Scientist: The target is a peptidoglycan binding domain-containing protein from Jannaschia: MRRGLIALACVASPALAQDQVPPPDYFVTSAMETSTAQILAVNCATISINPGAMSRASEIVLDQLEQDGFTPENLVTRMADPSDAIGALQDAFLSKHGLADGATEDLVCAAAAREIEEGTGIGALLLEVGE

The starting antibody Fv, numbered sequentially along its heavy (HC) and light (LC) chains, is: VH: EVQLVQSGAEVKKPGESLKISCRGSGYTFTKYLIGWVRQMPGKGLEWMGIINPDESDTRYSPSFQGQVTISADKSINTAYLQWSSLKASDTAMYYCARVVRRGIFGNIDLDYWGQGTLVTVSS VL: DIQMTQSPSSLSASVGDRVTITCRASQSILNYLNWYQQKPGKTPKLLIYAASKLQSGVPSRFSGSGSGTDFTLTISSLQPEDFATYYCQQGFWFYPFSFGQGTKVEIK

Co-folded model of the target and the binder:
Amino acid sequence: MRRGLIALACVASPALAQDQVPPPDYFVTSAMETSTAQILAVNCATISINPGAMSRASEIVLDQLEQDGFTPENLVTRMADPSDAIGALQDAFLSKHGLADGATEDLVCAAAAREIEEGTGIGALLLEVGE
Amino acid sequence: EVQLVQSGAEVKKPGESLKISCRGSGYTFTKYLIGWVRQMPGKGLEWMGIINPDESDTRYSPSFQGQVTISADKSINTAYLQWSSLKASDTAMYYCARVVRRGIFGNIDLDYWGQGTLVTVSS
Amino acid sequence: DIQMTQSPSSLSASVGDRVTITCRASQSILNYLNWYQQKPGKTPKLLIYAASKLQSGVPSRFSGSGSGTDFTLTISSLQPEDFATYYCQQGFWFYPFSFGQGTKVEIK
């Protein structure tokens, strides 16, 4: 009787690292837009977040994520890393507004005002306040 | 009160197996990820990996992929970090921490930490 | 992986000094940057999340700033209890939450 001391050790590769789902374009875009809007509002005193617009944008993305099989709990482990894609959109935003080499409040406020005027996804999340 | 309580210090020899634990309380355990962080003596913090305790799916830092196993038992609100064969270079403090996402697009940070488990591996 | 580089590795300062620690990411991480304090022999503690938001219970002398690749932690008036090592950590969604190497603050 021989046992099996020996594991079957096959060198077969276990699938410890499961393939992750590519980040949907709508998710990458909305992640960049919401983060950028918040940065603009913190760095410009005449700009604030539109809380209704932010809430509606979040609800739309959550509904689509659910249809695509994502939950708030499984996003980080099941969606492939969107960081490079989000970063590319952020870099394009900085380039569009001349912010890559450092930004004064005046430049940040001008960027926010331009986004609002153009009706961009970022601009839709912002309100002008004060004078 | 959110608490993460880790198992006690371990003294092991090279080649031995080990499983250390992190029990969460004061919150809904399955609604947060648990992360594991290594700190080698006199060194900085290194992220090892995370687990979703509800579904037991994991994500490892590349440096730790295949080196350790992260698991969880949600019935007892506990996450685990496990080695099949310890090396002297595994001597370190090991922390578990609760992973917080600040909104669906928000920052991810480690807001509550366990007290740490010191693992000493020596001949 | 996104590498986080802290500067300086260590510093000495007097009580009351303004202390500044910097952290640079190898690529843009927007505002997804966190700061932790670890006192000698103690567990790390979250100070600042999302670059500039102060965690509950953290004294107002701590502040954070920056976005993109360059971030700063400031202690406006150093106190004796601030003797610790400070770590930045990128919380950029989905990828390993890499830490900076740490900055040790010693009080003269």

Colleague: All structures and binding changes here are computed predictions, not experimental observations.

Scientist: Does HC E55L with LC F94I tend to improve or spoil binding?

Colleague: It is predicted to spoil it. HC Glu55 starts with a salt bridge to target Arg78, and LC Phe94 lies against target Phe27, Leu75, Val76, Met79 and Pro82. The variant has no reliable pose, so losing the charge, the ring or both could be responsible.

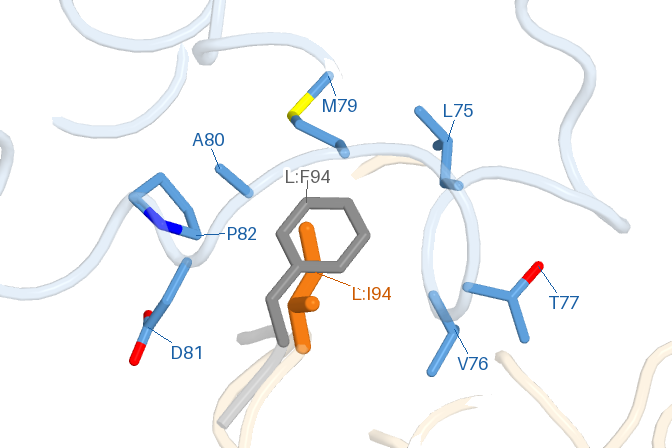
LC F94I is shown with the old side chain gray, the new one orange, and target residues including Val76, Met79 and Pro82 blue. Only one of the repeated predictions is pictured each time, with dashes for its possible hydrogen bonds; the text counts only contacts that most of the models share.

Scientist: Would ordering LC N31W give me a better binder?

Colleague: No, a worse one is predicted. LC Asn31, in CDR-L1, makes no lasting target contact. Tryptophan may be too bulky there, but its placement is too uncertain to tell.

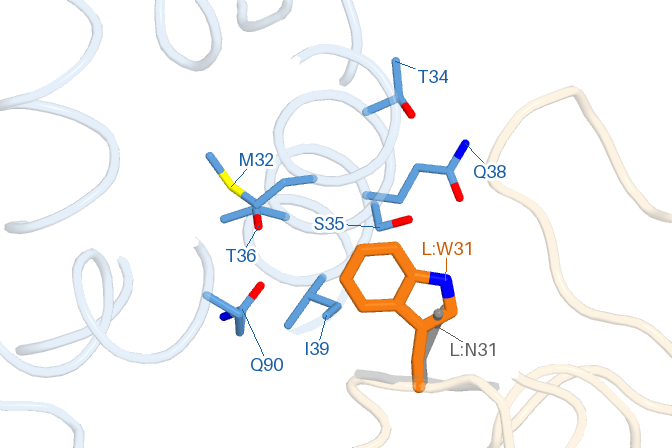
LC N31W is overlaid on the earlier pose, near target Ser35, Gln38 and Ile39.

Scientist: In which direction does HC I104L with LC F92W push binding?

Colleague: Upward, in the prediction, making this design the baseline. In CDR-H3, HC Leu104 keeps isoleucine's contacts with target Val61 and Leu62 and adds Phe27. In CDR-L3, LC Trp92 reaches target Ser35, where phenylalanine had no steady partner. Either gain in packing may help, even though both salt bridges to target Arg78 disappear.

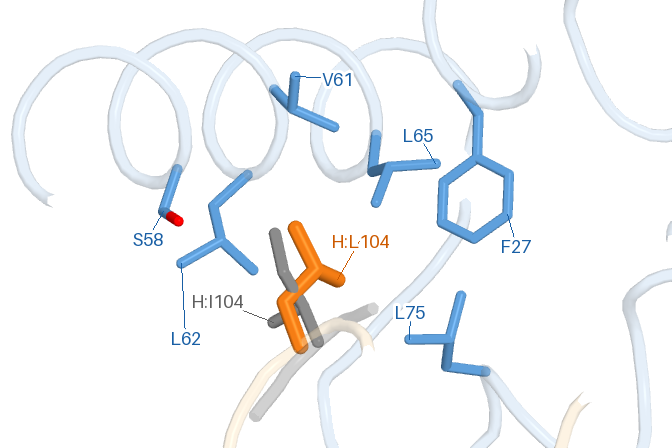
HC I104L is shown with target Phe27, Val61 and Leu62.

Scientist: Tell me whether HC K31Q with LC F94V binds better or worse than that baseline.

Colleague: Worse, as modelled. HC Lys31 in CDR-H1 forms a salt bridge with target Glu73, which neutral glutamine only grazes. LC Phe94 contacts target Phe27, Ala31, Pro82 and Ile86 in this baseline, while the smaller valine keeps only Pro82. Both losses plausibly matter, and the returning bridges to target Arg78 do not rescue the design.

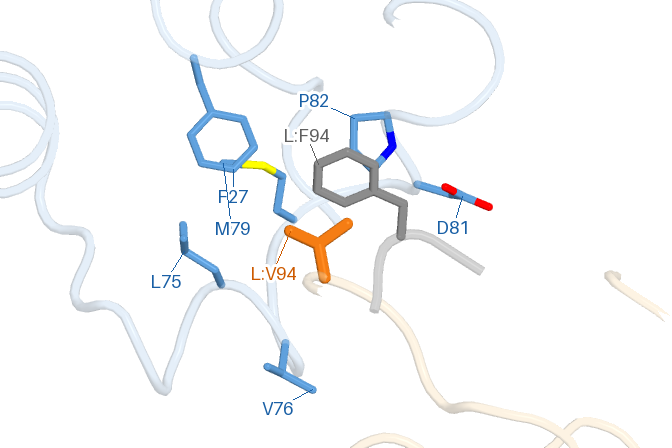
LC F94V is shown near target Phe27 and Pro82, with the old binder laid onto the new pose.

Scientist: How would you characterise the impact of HC L104I with HC I108F on the bound state?

Colleague: It is predicted to be greatly destabilised. HC Leu104 sits against target Phe27, Val61 and Leu62, while HC Ile108 brushes target Val76. Altered branching or added bulk might disturb CDR-H3, but no dependable pose shows how.

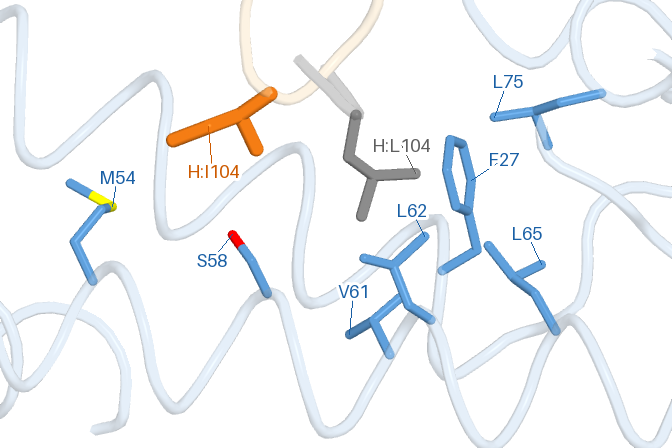
HC L104I is overlaid on the earlier pose, beside target Phe27, Val61 and Leu62.

Scientist: Could you let me know whether LC Y32E improves or spoils binding?

Colleague: It is expected to spoil it. LC Tyr32 only skims target Gln38, and the glutamate variant cannot be placed confidently, so the contacts do not explain this.

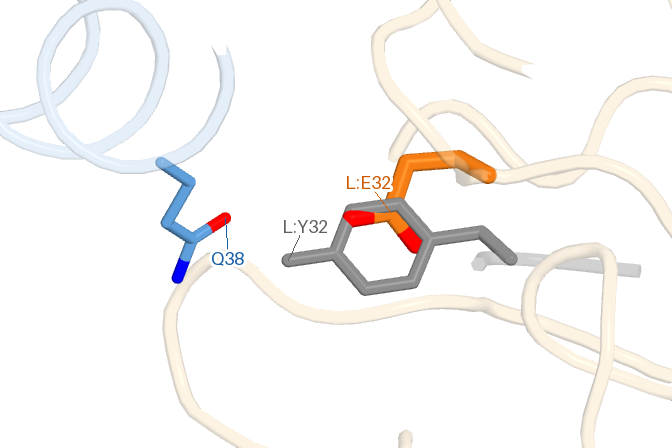
LC Y32E is shown beside target Gln38.

Scientist: Would HC D57G with LC Y32L give me a better binder than I have now?

Colleague: Yes, a better predicted binder, and both substitutions carry forward. HC Asp57 in CDR-H2 hydrogen-bonds to target Thr77 and the Arg78 backbone. Glycine hardly touches Thr77, and LC Leu32 loses tyrosine's faint contact with target Gln38. The gains lie elsewhere: HC Ile50, Arg101 and Leu104 pick up target Val76, Pro72 and Leu65, respectively. The interface may settle more comfortably, despite losing the HC Lys31 salt bridge and HC Leu33 packing.

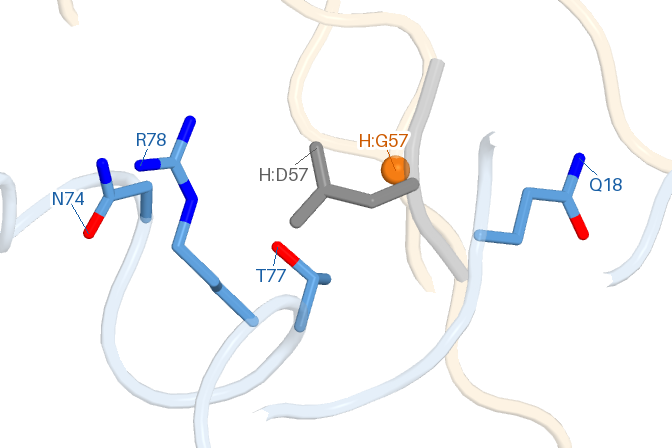
HC D57G is shown with target Asn74, Thr77 and Arg78.

Scientist: Which way does HC G57D alone push binding?

Colleague: Downward, by prediction. Unlike glycine, aspartate rests against target Thr77 and forms a salt bridge with Arg78. However, HC Glu55 loses its hold on target Asn74, and HC Arg59 stops packing against target Val76. This isolates a benefit of glycine, perhaps because it leaves its neighbours room to engage.

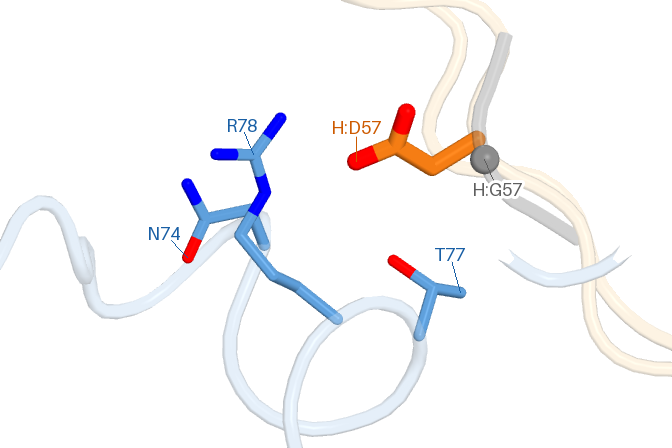
HC G57D is shown with target Asn74, Thr77 and Arg78.

Scientist: Does HC L33F leave binding better or worse than the baseline?

Colleague: Far worse, as computed. HC Leu33 only grazes target Glu73, but light contact need not mean spare room. The ring may crowd nearby loops, though there is no trustworthy pose to confirm that.

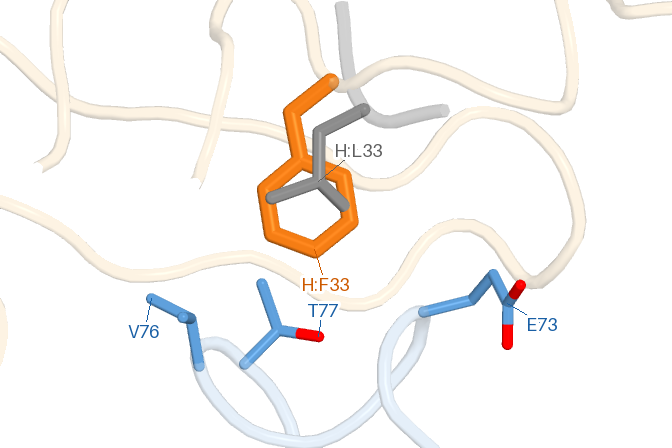
HC L33F is shown near target Glu73, Val76 and Thr77.

Scientist: What does HC R59Y with HC F105Q do to the bound state?

Colleague: It strongly destabilises the modelled complex. HC Arg59 hydrogen-bonds to the backbone of target Val76, and HC Phe105 covers target Phe27, Ser30, Ala31 and Thr34. The new contacts are unresolved. Tyrosine may miss that bond, and polar glutamine probably covers the helix poorly.

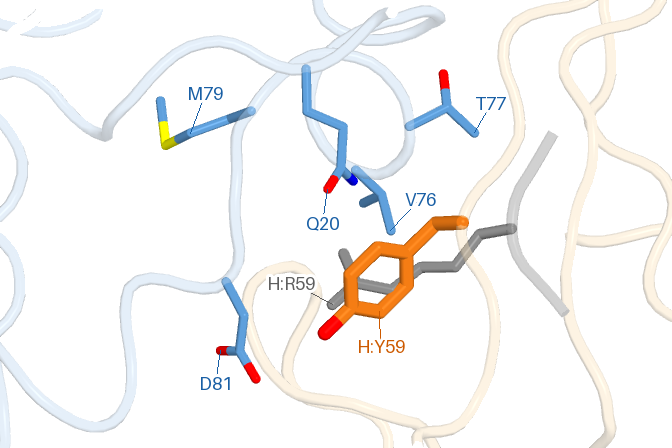
HC R59Y is shown with target Gln20, Val76 and Met79.

Scientist: Does HC L33A with HC N52D tend to improve or spoil binding?

Colleague: It spoils predicted binding badly. HC Ala33, like leucine, barely reaches target Glu73. HC Asp52 presses against target Glu73 and Asn74, which asparagine only brushed, and HC Ile50 loses target Val76 and Thr77. Repulsion between the acids or a cavity left by leucine could be the cause.

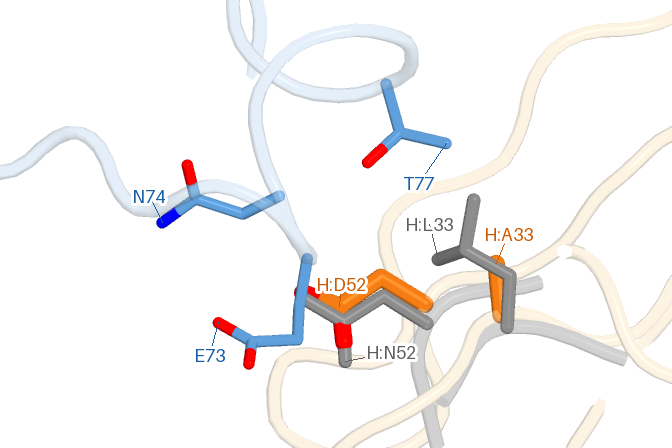
HC N52D and HC L33A are shown with target Glu73, Asn74 and Thr77.

Scientist: Would ordering HC R101E with LC F94I get me a better binder?

Colleague: No, a far worse one is expected. HC Arg101 lies against target Pro72 and hydrogen-bonds to its backbone, while LC Phe94 covers target Val76, Met79 and Pro82. No convincing pose emerges, but glutamate cannot donate that bond, and isoleucine offers less surface than the ring.

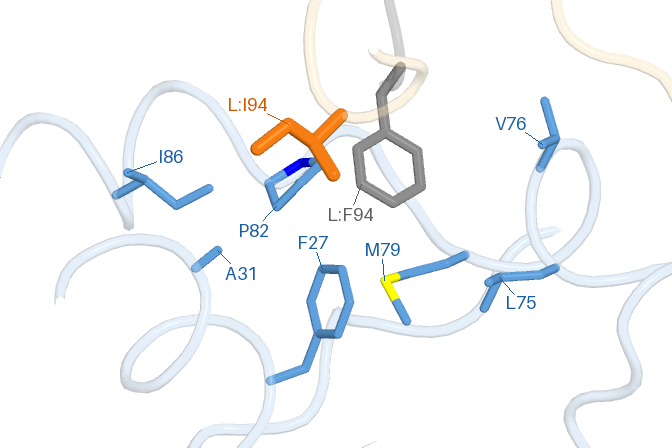
LC F94I is shown among target Val76, Met79 and Pro82.

Scientist: In which direction does HC L104I with LC F94I move binding?

Colleague: Downward, as modelled. HC Ile104 keeps target Leu62 but trades Val61 and Leu65 for Ser58. LC Ile94 keeps target Pro82 but trades Val76 and Met79 for Ile86. Both positions stay hydrophobic, which suggests that shape matters at one or both.

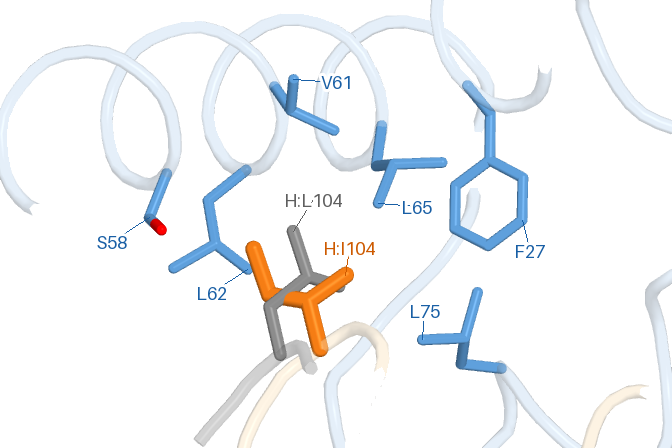
HC L104I is shown with target Ser58, Val61, Leu62 and Leu65.

Scientist: Tell me whether HC R101S with LC W93F binds better or worse than the baseline.

Colleague: Far worse, the prediction says. Serine is probably too short to replace arginine's bond to target Pro72. LC Trp93 only lightly touches target Ala31 and Val76 here, but shrinking it could also cost something. Neither new side chain can be located reliably against the target.

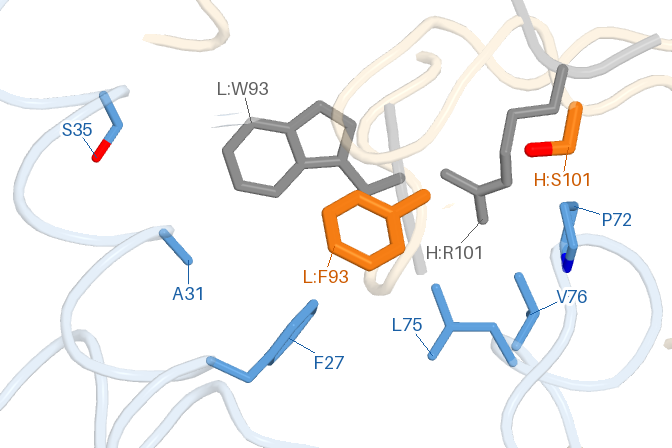
LC W93F and HC R101S are shown with target Ala31, Pro72 and Val76.

Scientist: How does LC L30M affect the bound state?

Colleague: Its predicted stability is about the same, so the baseline keeps leucine. LC Leu30 contacts target Gln38, and the similarly hydrophobic methionine adds Ser35 without evident benefit.

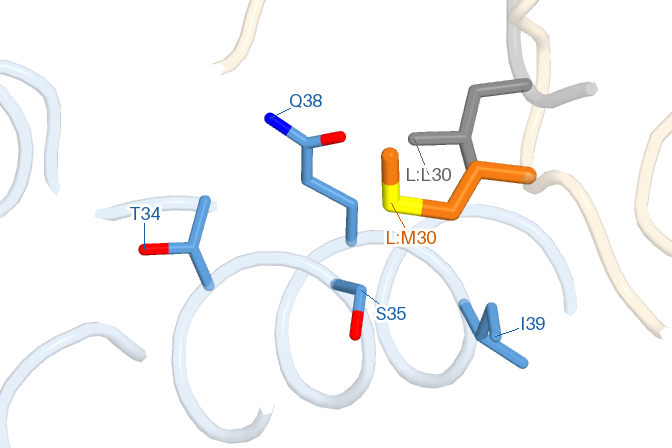
LC L30M is shown beside target Ser35, Gln38 and Ile39.

Scientist: Could you say whether HC G57R with HC I108Y improves or spoils binding?

Colleague: It is predicted to spoil it severely. HC Arg57 reaches the backbone of target Asp19, but also lies against target Arg78, bringing positive charges together where glycine had none. HC Tyr108 meets target Val76 more fully than isoleucine, while HC Glu55 and Leu104 lose packing on target Asn74 and Leu65. Repulsion, crowding or both may be responsible.

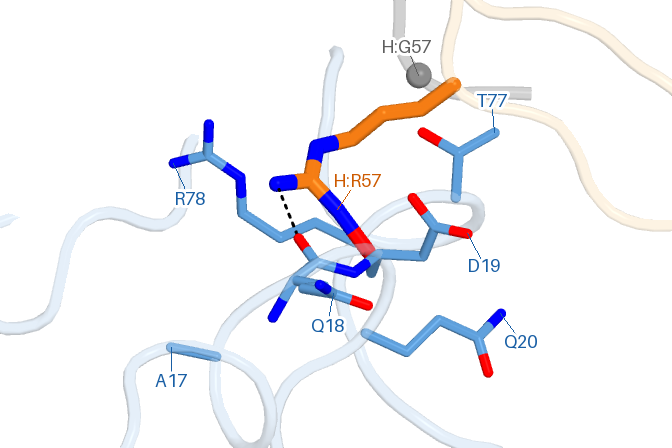
HC G57R is shown with target Asp19, Thr77 and Arg78.

Scientist: Would LC Y95M give me a better binder?

Colleague: Yes, a better one is predicted, and it becomes the baseline. LC Tyr95 in CDR-L3 hydrogen-bonds to target Ser83, whereas methionine merely brushes target Val76 and Asp81. Meanwhile, HC Arg59 gains a hydrogen bond to target Gln20. The flexible side chain may let its surroundings fit better, since its own contacts do not explain the gain.

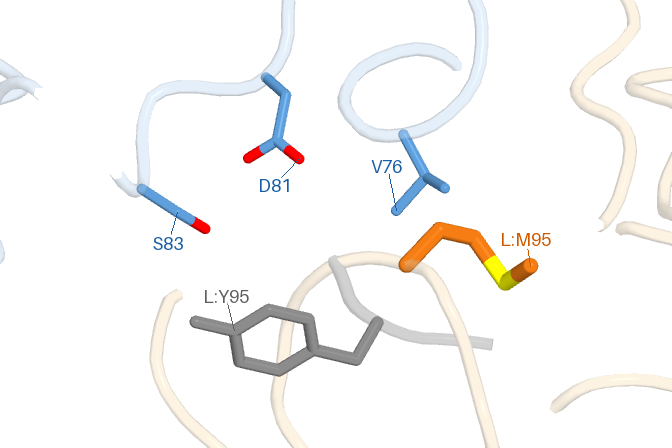
LC Y95M is shown with target Val76, Asp81 and Ser83.

Scientist: Which design is best overall?

Colleague: The one combining HC D57G and I104L with LC Y32L, F92W and Y95M. It has a confidently modelled interface and is predicted to bind far better than the start: VH: EVQLVQSGAEVKKPGESLKISCRGSGYTFTKYLIGWVRQMPGKGLEWMGIINPDESGTRYSPSFQGQVTISADKSINTAYLQWSSLKASDTAMYYCARVVRRGLFGNIDLDYWGQGTLVTVSS VL: DIQMTQSPSSLSASVGDRVTITCRASQSILNLLNWYQQKPGKTPKLLIYAASKLQSGVPSRFSGSGSGTDFTLTISSLQPEDFATYYCQQGWWFMPFSFGQGTKVEIK

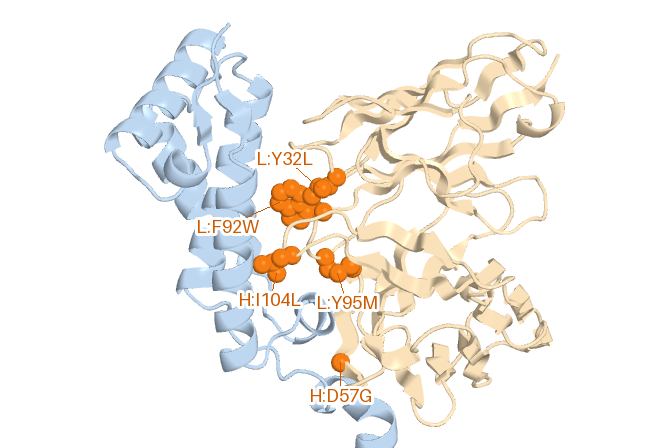
The final complex is shown with the target pale blue, the binder pale orange, and side chains that differ from the start as orange spheres.

Scientist: What does this target want from a binder?

Colleague: The predictions favor well-shaped hydrophobic side chains against its helices: HC Leu104 on target Val61, Leu62 and Leu65, and LC Leu30 on target Ser35, Gln38 and Ile39. They favor keeping aromatic HC Phe105 and LC Trp93 around target Phe27 and Ala31, and LC Phe94 across target Val76, Met79 and Pro82, with HC Ile50 on target Val76 and Thr77.

Polar anchors complete the modelled interface. HC Arg59 and Arg101 donate hydrogen bonds to the target backbone, and acidic HC Glu55 engages target Asn74 and Arg78. Support for most of these positions comes from contacts or paired substitutions, so their individual importance is uncertain.

The clearest single preferences are glycine over aspartate at HC 57 and methionine over tyrosine at LC 95, both of which give up direct contacts. The predictions disfavor phenylalanine at HC 33, tryptophan at LC 31 and glutamate at LC 32. Less directly, they argue against shrinking LC Phe94, replacing the arginine anchors, or placing like charges beside target Glu73 or Arg78.